The starting design is a 117-residue nanobody that finds no well-defined position on its target, a bacterial dolichyl-phosphate beta-glucosyltransferase. All structures and effects on binding described here are computed, not measured.

Target: MAELELSVVIPAYNEEKRLPRFLDDVLQRLQGRRCEVIVVDDGSQDQTRQVVLSRCSAHPNLRLIALQRNCGKGAAVRAGMLAAHGALRLFADADGATAIQELARLERAIQAGAQVAIGSREGEGTVVTASRLRRFLGRWFNRAVRLGAISGIRDTQCGFKLFTAEATQRLFGMAREDGFAFDVEVLYLGRKLGLRIDEVPVNWTEIAGSKVRLLRDGLRMLRSVMRIRARWRTGRYEGRERKATPATELTPA

Starting nanobody: DVQLVESGGGVVQPGGSLRLSCVASGYIFSYSAMGWYRQAPGKEREKVAHITSRGITNYADSAKGRFTISRDESKNTVYLQMNSLRPEDTAAYYCRAFLVQFLIEYWGQGTLVTVSS

Predicted complex (target, then binder):
Amino acid sequence: MAELELSVVIPAYNEEKRLPRFLDDVLQRLQGRRCEVIVVDDGSQDQTRQVVLSRCSAHPNLRLIALQRNCGKGAAVRAGMLAAHGALRLFADADGATAIQELARLERAIQAGAQVAIGSREGEGTVVTASRLRRFLGRWFNRAVRLGAISGIRDTQCGFKLFTAEATQRLFGMAREDGFAFDVEVLYLGRKLGLRIDEVPVNWTEIAGSKVRLLRDGLRMLRSVMRIRARWRTGRYEGRERKATPATELTPA
Amino acid sequence: DVQLVESGGGVVQPGGSLRLSCVASGYIFSYSAMGWYRQAPGKEREKVAHITSRGITNYADSAKGRFTISRDESKNTVYLQMNSLRPEDTAAYYCRAFLVQFLIEYWGQGTLVTVSS
């Protein structure tokens, strides 16, 4: 079998409304490339699986992997990334906050020698939500940095990251985080393993639905950074491969 | 609280140079992208230059080749070196700090640059 150039992994949980447009954009933009698109359904209860299955007959390179239950975004991304066969492996959020056109920017970083290229929301973007809650969180973050509680992490949360196949196997083979903190973990491990990680400014649009989570996500990020650092310091990343999350690749009936 | 203080504005003749500085108080500078924006009378605020927390720069077309953005982590300061100034560069110049992790913007109060013949 000829080796695939690219795998696009899209984690999805209850995305019946946002996934169709983004998935169609990806499939259209990547027409003619030797690629696969893997949607990983994280135990959705809506029509998310049917959105993907209805497109499979028209797109032989579209794959659906279904987790048996909601296991978390990190578990879904890891399952898709480890099931991928492309020389380059992108994971991209189903909400379309970063358009697939931005992939070319990340590919240039890999061509220049990076082993991981992460999108950074430091580029052109649209901030949509009210700023008062964010200002409170910013003051708290500033105090946490002053007190030495945070170091070395700048933007882990962009849902548009490109990896070489080797980097994918090393990072996602070691990763333990199933939830929100998986981005932080993967980047931390990448730096500890000496991988070249380039931050690439991408155009982006803030997607509604993140407003109430800002405070919770900030506190969870701090706790997660400490947990991940402790795991490294105590040698808990060394050892046997993590047990695979139960998943089934689905095909149309 | 985080504050941005701009300086270095003034009156200069066409073809002249100015260097703008923006000092960030607090501890978020190394976690923030920094930028310079400007607003001429009667116009919308527009981006001039941007520098990521890792030092990657981007310029508006009107600034390319003439302006240089840089950052000094030891002084929590971002600079805009403006060369070959033109009358159309006349504007209030604003420093922006963008704490990317939480999508938080901080703005300075601005410094006036006037380029007059």
């Amino acid at each position: 079998m000829a080796e695939l150039e690219l795998s696009v992994v899209i984690p999805a949980y209850n995305e019946e409304k946002r996934l169709p447009r983004f998935l169609d954009d990806v499939l259209q933009r990547l027409q003619g490339r030797r690629c696969e698109v893997i949607v990983v359904d994280d135990g959705s209860q809506d029509q998310t699986r049917q959105v993907v299955l209805s497109r499979c007959s028209a797109h032989p390179n579209l794959r659906l992997i279904a987790l048996q239950r909601n296991c978390g975004k990190g578990a879904a991304v890891r399952a898709g990334m480890l099931a991928a066969h492309g020389a380059l492996r992108l994971f991209a959020d189903a909400d379309g906050a970063t358009a697939i056109q931005e992939l070319a920017r990340l590919e240039r970083a890999i061509q220049a020698g990076a082993q991981v290229a992460i999108g950074s929301r430091e580029g052109e973007g649209t901030v949509v939500t009210a700023s008062r809650l964010r200002r409170f969180l910013g003051r708290w973050f500033n105090r946490a940095v002053r007190l030495g509680a945070i170091s070395g992490i700048r933007d882990t949360q962009c849902g548009f990251k490109l990896f070489t196949a080797e980097a994918t196997q090393r990072l996602f083979g070691m990763a333990r985080e199933d939830g929100f903190a998986f981005d932080v973990e993967v980047l931390y491990l990448g730096r500890k393993l000496g991988l070249r990680i380039d931050e690439v400014p991408v155009n982006w649009t803030e997607i509604a639905g993140s407003k109430v989570r800002l405070l919770r996500d900030g506190l969870r990020m701090l706790r997660s950074v400490m947990r991940i650092r402790a795991r490294w310091r105590t040698g808990r990343y060394e050892g046997r491969e993590r047990k695979a999350t139960p998943a089934t690749e689905l095909t149309p009936a | 609280d985080v504050q941005l203080v701009e300086s270095g504005g003034g009156v200069v003749q066409p073809g002249g140079s100015l260097r703008l500085s923006c000092v960030a108080s607090g501890y978020i500078f190394s976690y923030s992208a920094m930028g310079w924006y400007r607003q001429a009378p009667g116009k919308e605020r527009e981006k001039v230059a941007h520098i990521t927390s890792r030092g990657i720069t981007n310029y508006a077309d009107s600034a390319k080749g003439r302006f240089t953005i840089s950052r000094d982590e030891s002084k929590n300061t971002v600079y805009l070196q403006m060369n070959s100034l033109r009358p159309e560069d006349t504007a209030a110049y604003y420093c922006r700090a963008f704490l990317v992790q939480f999508l938080i913007e901080y703005w300075g109060q601005g410094t006036l640059v006037t380029v007059s013949s």

Residues are numbered sequentially along each chain, not by an antibody scheme. Each variant is compared with the parent sequence, meaning the best design so far.

The first variant has arginine in place of Ser30 in CDR1, where the unsettled starting design offers no contacts to go on. The predicted verdict is stabilizing for binding, and the edit is kept. The binder now has a defined pose, with the backbone of its Arg30 hydrogen-bonded to target Arg154. That bond doesn't involve the new side chain, so it leaves arginine's advantage unexplained.

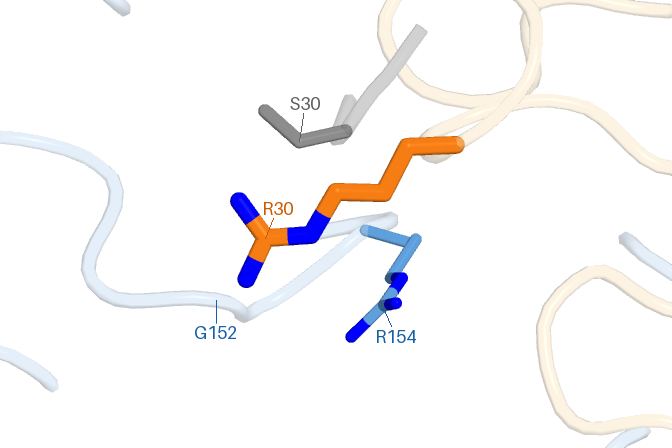
Arginine (orange) in place of Ser30 (gray), with target Gly152 and Arg154 (blue). These views use one predicted model apiece and draw its polar contacts as dashes; the description keeps to bonds found in a majority of the models.

Next is glycine in place of Leu103, a CDR3 residue that rests against target Arg121, Arg134 and Trp204 and hydrogen-bonds to Arg134 through its backbone. This variant is predicted to bind far less strongly, so leucine stays. The defined pose disappears, probably because glycine removes a hydrophobic anchor and loosens the loop.

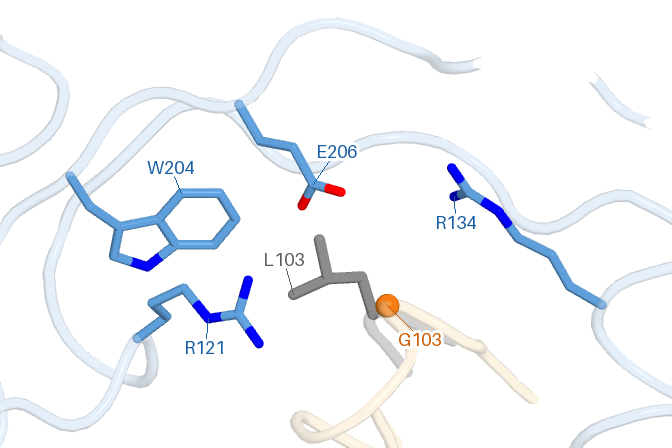
Glycine in place of Leu103, with target Arg121, Arg134, Trp204 and Glu206.

Also in CDR3, take proline in place of Val100. The valine touches target Arg121, Glu122, Arg154 and Asp155, with a backbone hydrogen bond to Arg121. With proline, the modelled binder holds the target more firmly, and this becomes the parent sequence. Pro100 retains all but the Arg154 contact, while binder Tyr31 gains contact with target Gly152 and a hydrogen bond to the Ser151 backbone. The compact ring may fix the loop in a shape that fits.

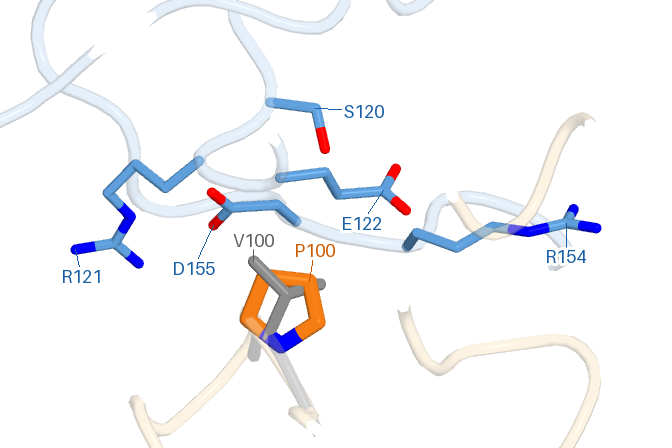
Proline in place of Val100, with target Arg121, Glu122, Arg154 and Asp155.

One residue along comes glycine in place of Gln101, which hydrogen-bonds to both the backbone and side chain of target Thr156. If this edit is applied, predicted binding goes down, so it is dropped. Gly101 makes a backbone hydrogen bond to target Arg121, but the Thr156 bonds vanish, and binder Ile28 and Tyr31 lose contact with target Phe141 and Ile150, respectively. Glutamine's reach and polar tip likely help seat the loop.

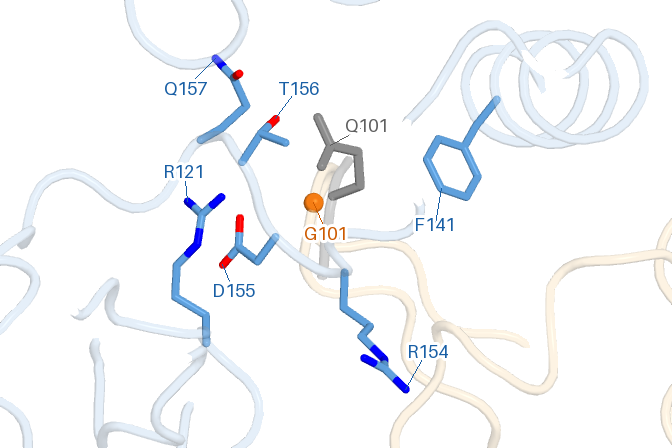
Glycine in place of Gln101, with target Arg121, Phe141 and Thr156.

Now consider tyrosine in place of Glu105, a CDR3 residue that only grazes target Val127. Binding is expected to decrease, and the parent sequence stands. Tyrosine makes fuller contact with Val127, but binder Gln101 and Tyr31 lose their hydrogen bonds to the target backbone at Thr156 and Ser151. The ring may gain its contact by shifting the binder away from more useful ones.

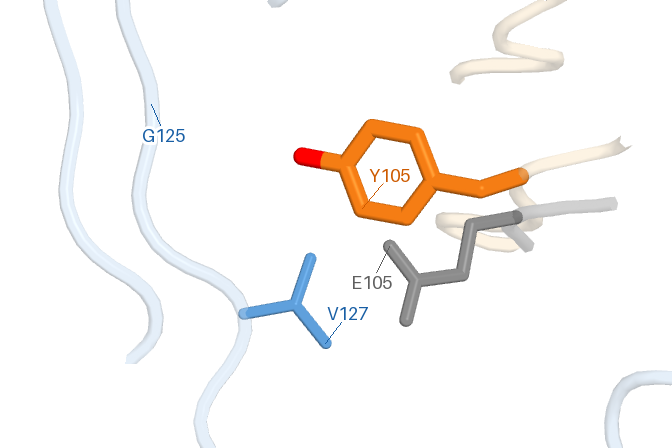
Tyrosine in place of Glu105, with target Gly125 and Val127.

The following variant has threonine in place of Tyr106, which lightly brushes target Gly138 from the end of CDR3. The computed verdict is neutral, and tyrosine is retained. Threonine makes no lasting contact, and binder Tyr27 loses its contacts with target Asn142, Val145 and Arg146. Apparently this edge of the interface can loosen at little cost.

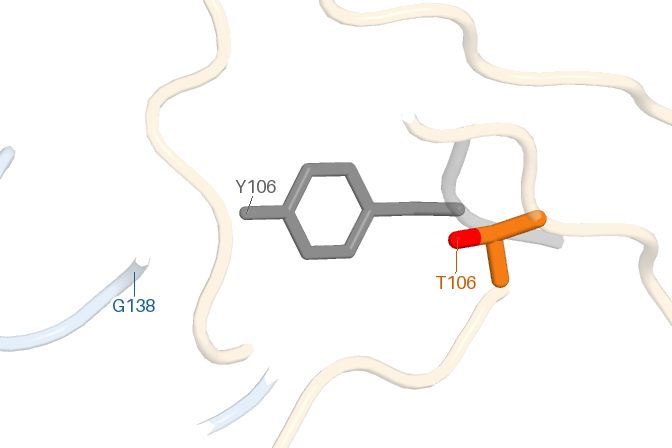
Threonine in place of Tyr106, with target Gly138.

Back in CDR1, try asparagine in place of Ala33, which just reaches target Glu122. This variant seems, in the prediction, to bind far less strongly than the parent sequence, and is discarded. No reliable pose remains. A plausible reading is that there is room for a methyl group here, but not for a larger, polar amide.

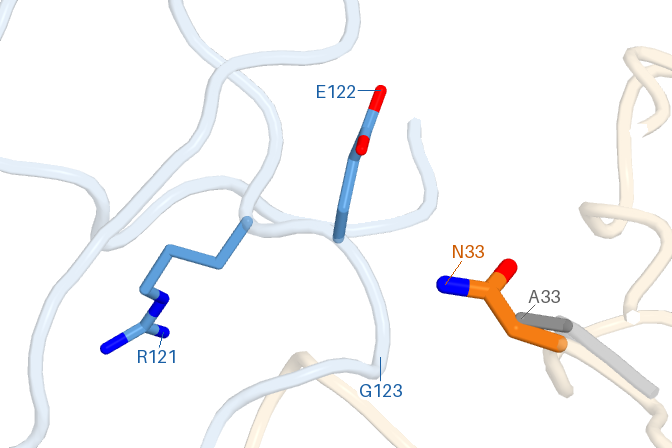
Asparagine in place of Ala33, with target Arg121, Glu122 and Gly123.

In CDR2, the edit is methionine in place of Ile56, which lies against target Pro201. The modelled binder holds the target about as firmly, so isoleucine stays. Methionine covers the same proline, suggesting that either hydrophobic side chain serves.

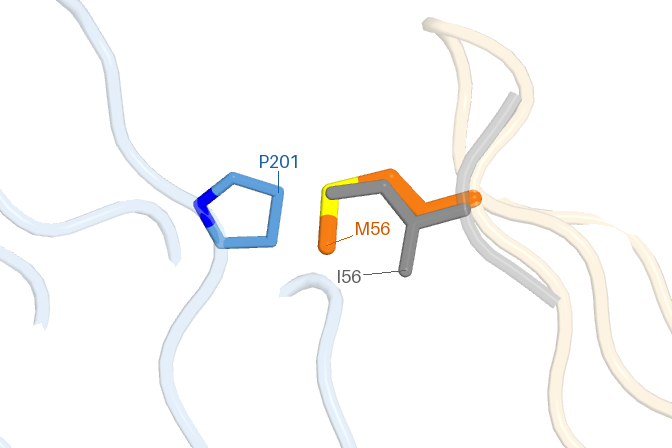
Methionine in place of Ile56, with target Pro201.

Then comes glutamate in place of Ile28, a CDR1 residue that leans on Phe141 and Asn142 in a target helix. Predicted binding stays about flat, and the edit is not kept. Glutamate only skims target Asn142 and Arg146, and binder Tyr27 loses its hold on Asn142 and Val145. New contacts elsewhere, including a hydrogen bond from binder Tyr31 to the target Gly152 backbone, may compensate.

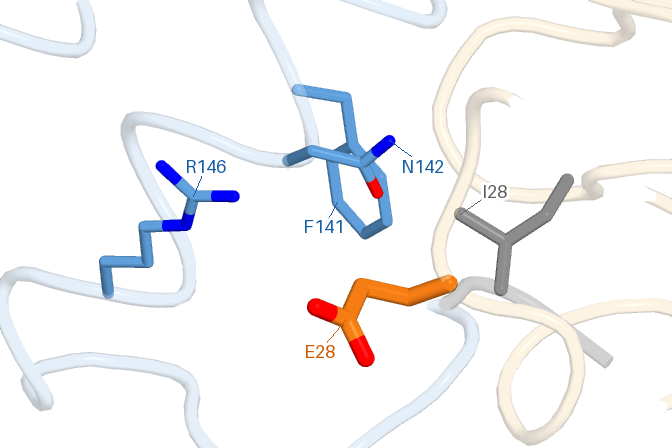
Glutamate in place of Ile28, with target Phe141, Asn142 and Arg146.

Another CDR1 variant has aspartate in place of Ser32, which makes only glancing contact with target Glu122. Binding is expected to decrease, so serine remains. Aspartate finds no steady partner, and binder Tyr27 again comes away from target Asn142 and Val145. Since similar losses were tolerated before, the likelier cause is a negative charge placed near Glu122.

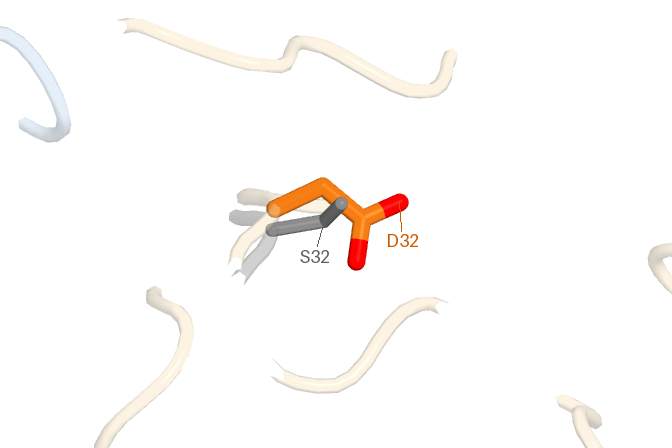
Aspartate in place of Ser32, with no target residue close enough to be drawn.

Returning to CDR3, take isoleucine in place of Pro100, which contacts target Arg121, Glu122 and Asp155 and has the backbone bond to Arg121. The predicted verdict is strongly destabilizing, and proline stays. The binder no longer settles into a clear pose. Valine supported one, so losing the ring can't be the whole story; isoleucine's extra carbon may overfill a tight spot.

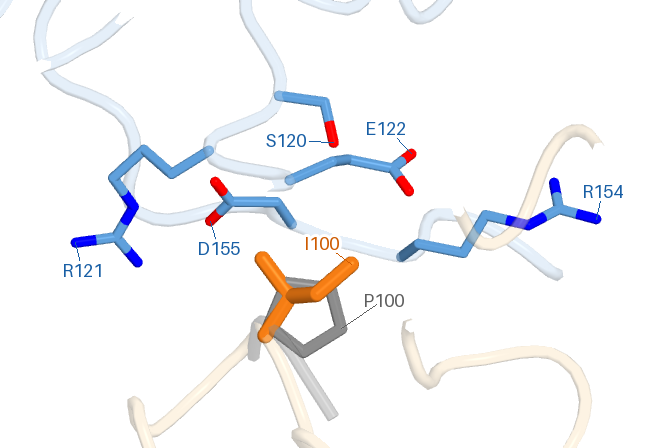
Isoleucine in place of Pro100, with target Arg121, Glu122, Arg154 and Asp155.

Next is arginine in place of His50, a CDR2 residue hydrogen-bonded to the backbone of target Glu122. This variant appears to bind about as strongly in the model, and the parent sequence is unchanged. Arginine gives up that bond for contact and a salt bridge with target Glu124, seemingly an even trade.

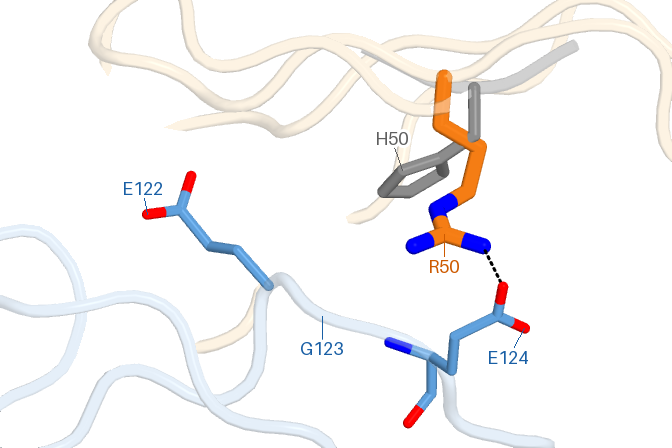
Arginine in place of His50, with target Glu122, Gly123 and Glu124.

Staying in CDR2, consider phenylalanine in place of Arg54. This arginine forms a salt bridge with target Glu199 but also presses against the like-charged target Arg154. With phenylalanine, the binder is predicted to hold the target more firmly, and the edit carries forward. The ring lies against Arg154, Glu199 and Pro201. Removing the repulsion and adding a flat surface suited to arginine and proline probably outweighs the lost salt bridge.

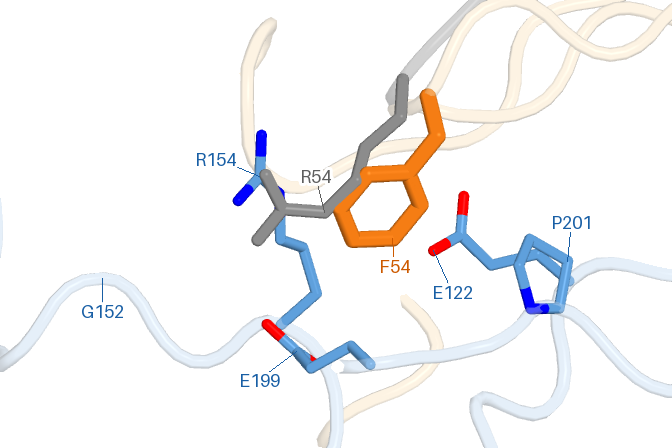
Phenylalanine in place of Arg54, with target Arg154, Glu199 and Pro201.

Now try tyrosine in place of Arg30, whose backbone hydrogen-bonds to target Arg154. If this edit is applied, computed binding stays about level, so arginine is retained. Tyrosine keeps the backbone bond, adds another hydrogen bond to Arg154, and rests against it and target Gly152. The extra contacts bring no clear gain, though they suggest that a positive charge isn't required here.

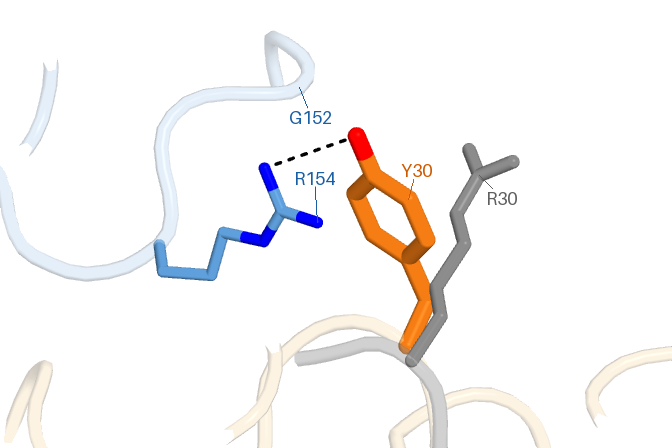
Tyrosine in place of Arg30, with target Gly152 and Arg154.

In CDR2 again, the edit is alanine in place of Thr57, which has no persistent contact with the target. Binding is expected to increase relative to the parent sequence, and the edit is kept. Alanine makes no steady contact either, and binder Tyr31 loses its contact with target Ile153. The contacts don't explain the gain; an indirect effect on loop shape is possible.

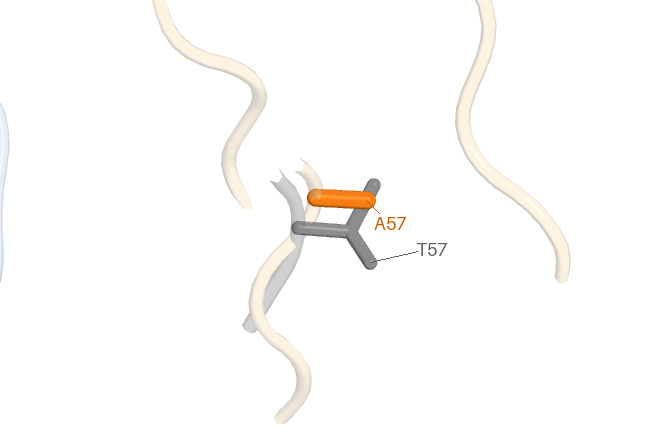
Alanine in place of Thr57, with no target residue near enough to be drawn.

That variant is the overall best, combining Arg30, Phe54, Ala57 and Pro100. It is predicted to bind far better than the starting design, although the modelled interface is only moderately certain.

Final nanobody: DVQLVESGGGVVQPGGSLRLSCVASGYIFRYSAMGWYRQAPGKEREKVAHITSFGIANYADSAKGRFTISRDESKNTVYLQMNSLRPEDTAAYYCRAFLPQFLIEYWGQGTLVTVSS

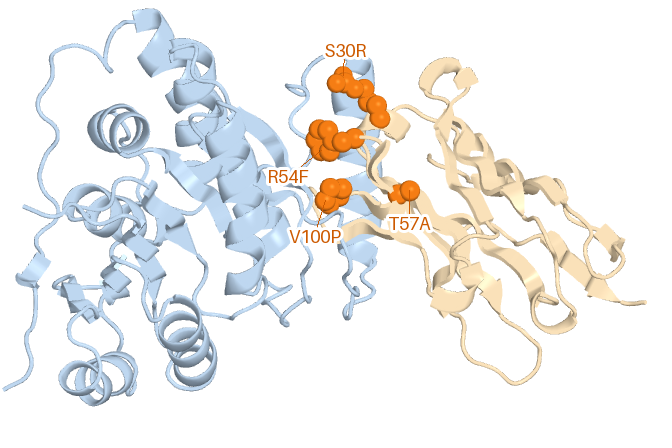
The whole final complex, with the target in pale blue, the binder in pale orange and the side chains that differ from the start as orange spheres.

For this target, the predictions favor a CDR3 with compact proline at 100, glutamine at 101 to reach target Thr156, and hydrophobic leucine at 103 against target Arg121, Arg134 and Trp204. Binder Tyr31 and Phe102 also cover the helix around target Phe141, though neither was edited. Near target Arg154, the predictions favor arginine or tyrosine at binder position 30 and a neutral aromatic ring at 54. Either isoleucine or methionine at 56 suits target Pro201, and alanine is preferred to threonine at 57.

Near target Glu122, the predictions favor keeping binder positions 32 and 33 small and uncharged. They argue against glycine at 101 or 103, isoleucine at 100 and tyrosine at 105, where a fuller local contact comes with lost hydrogen bonds elsewhere.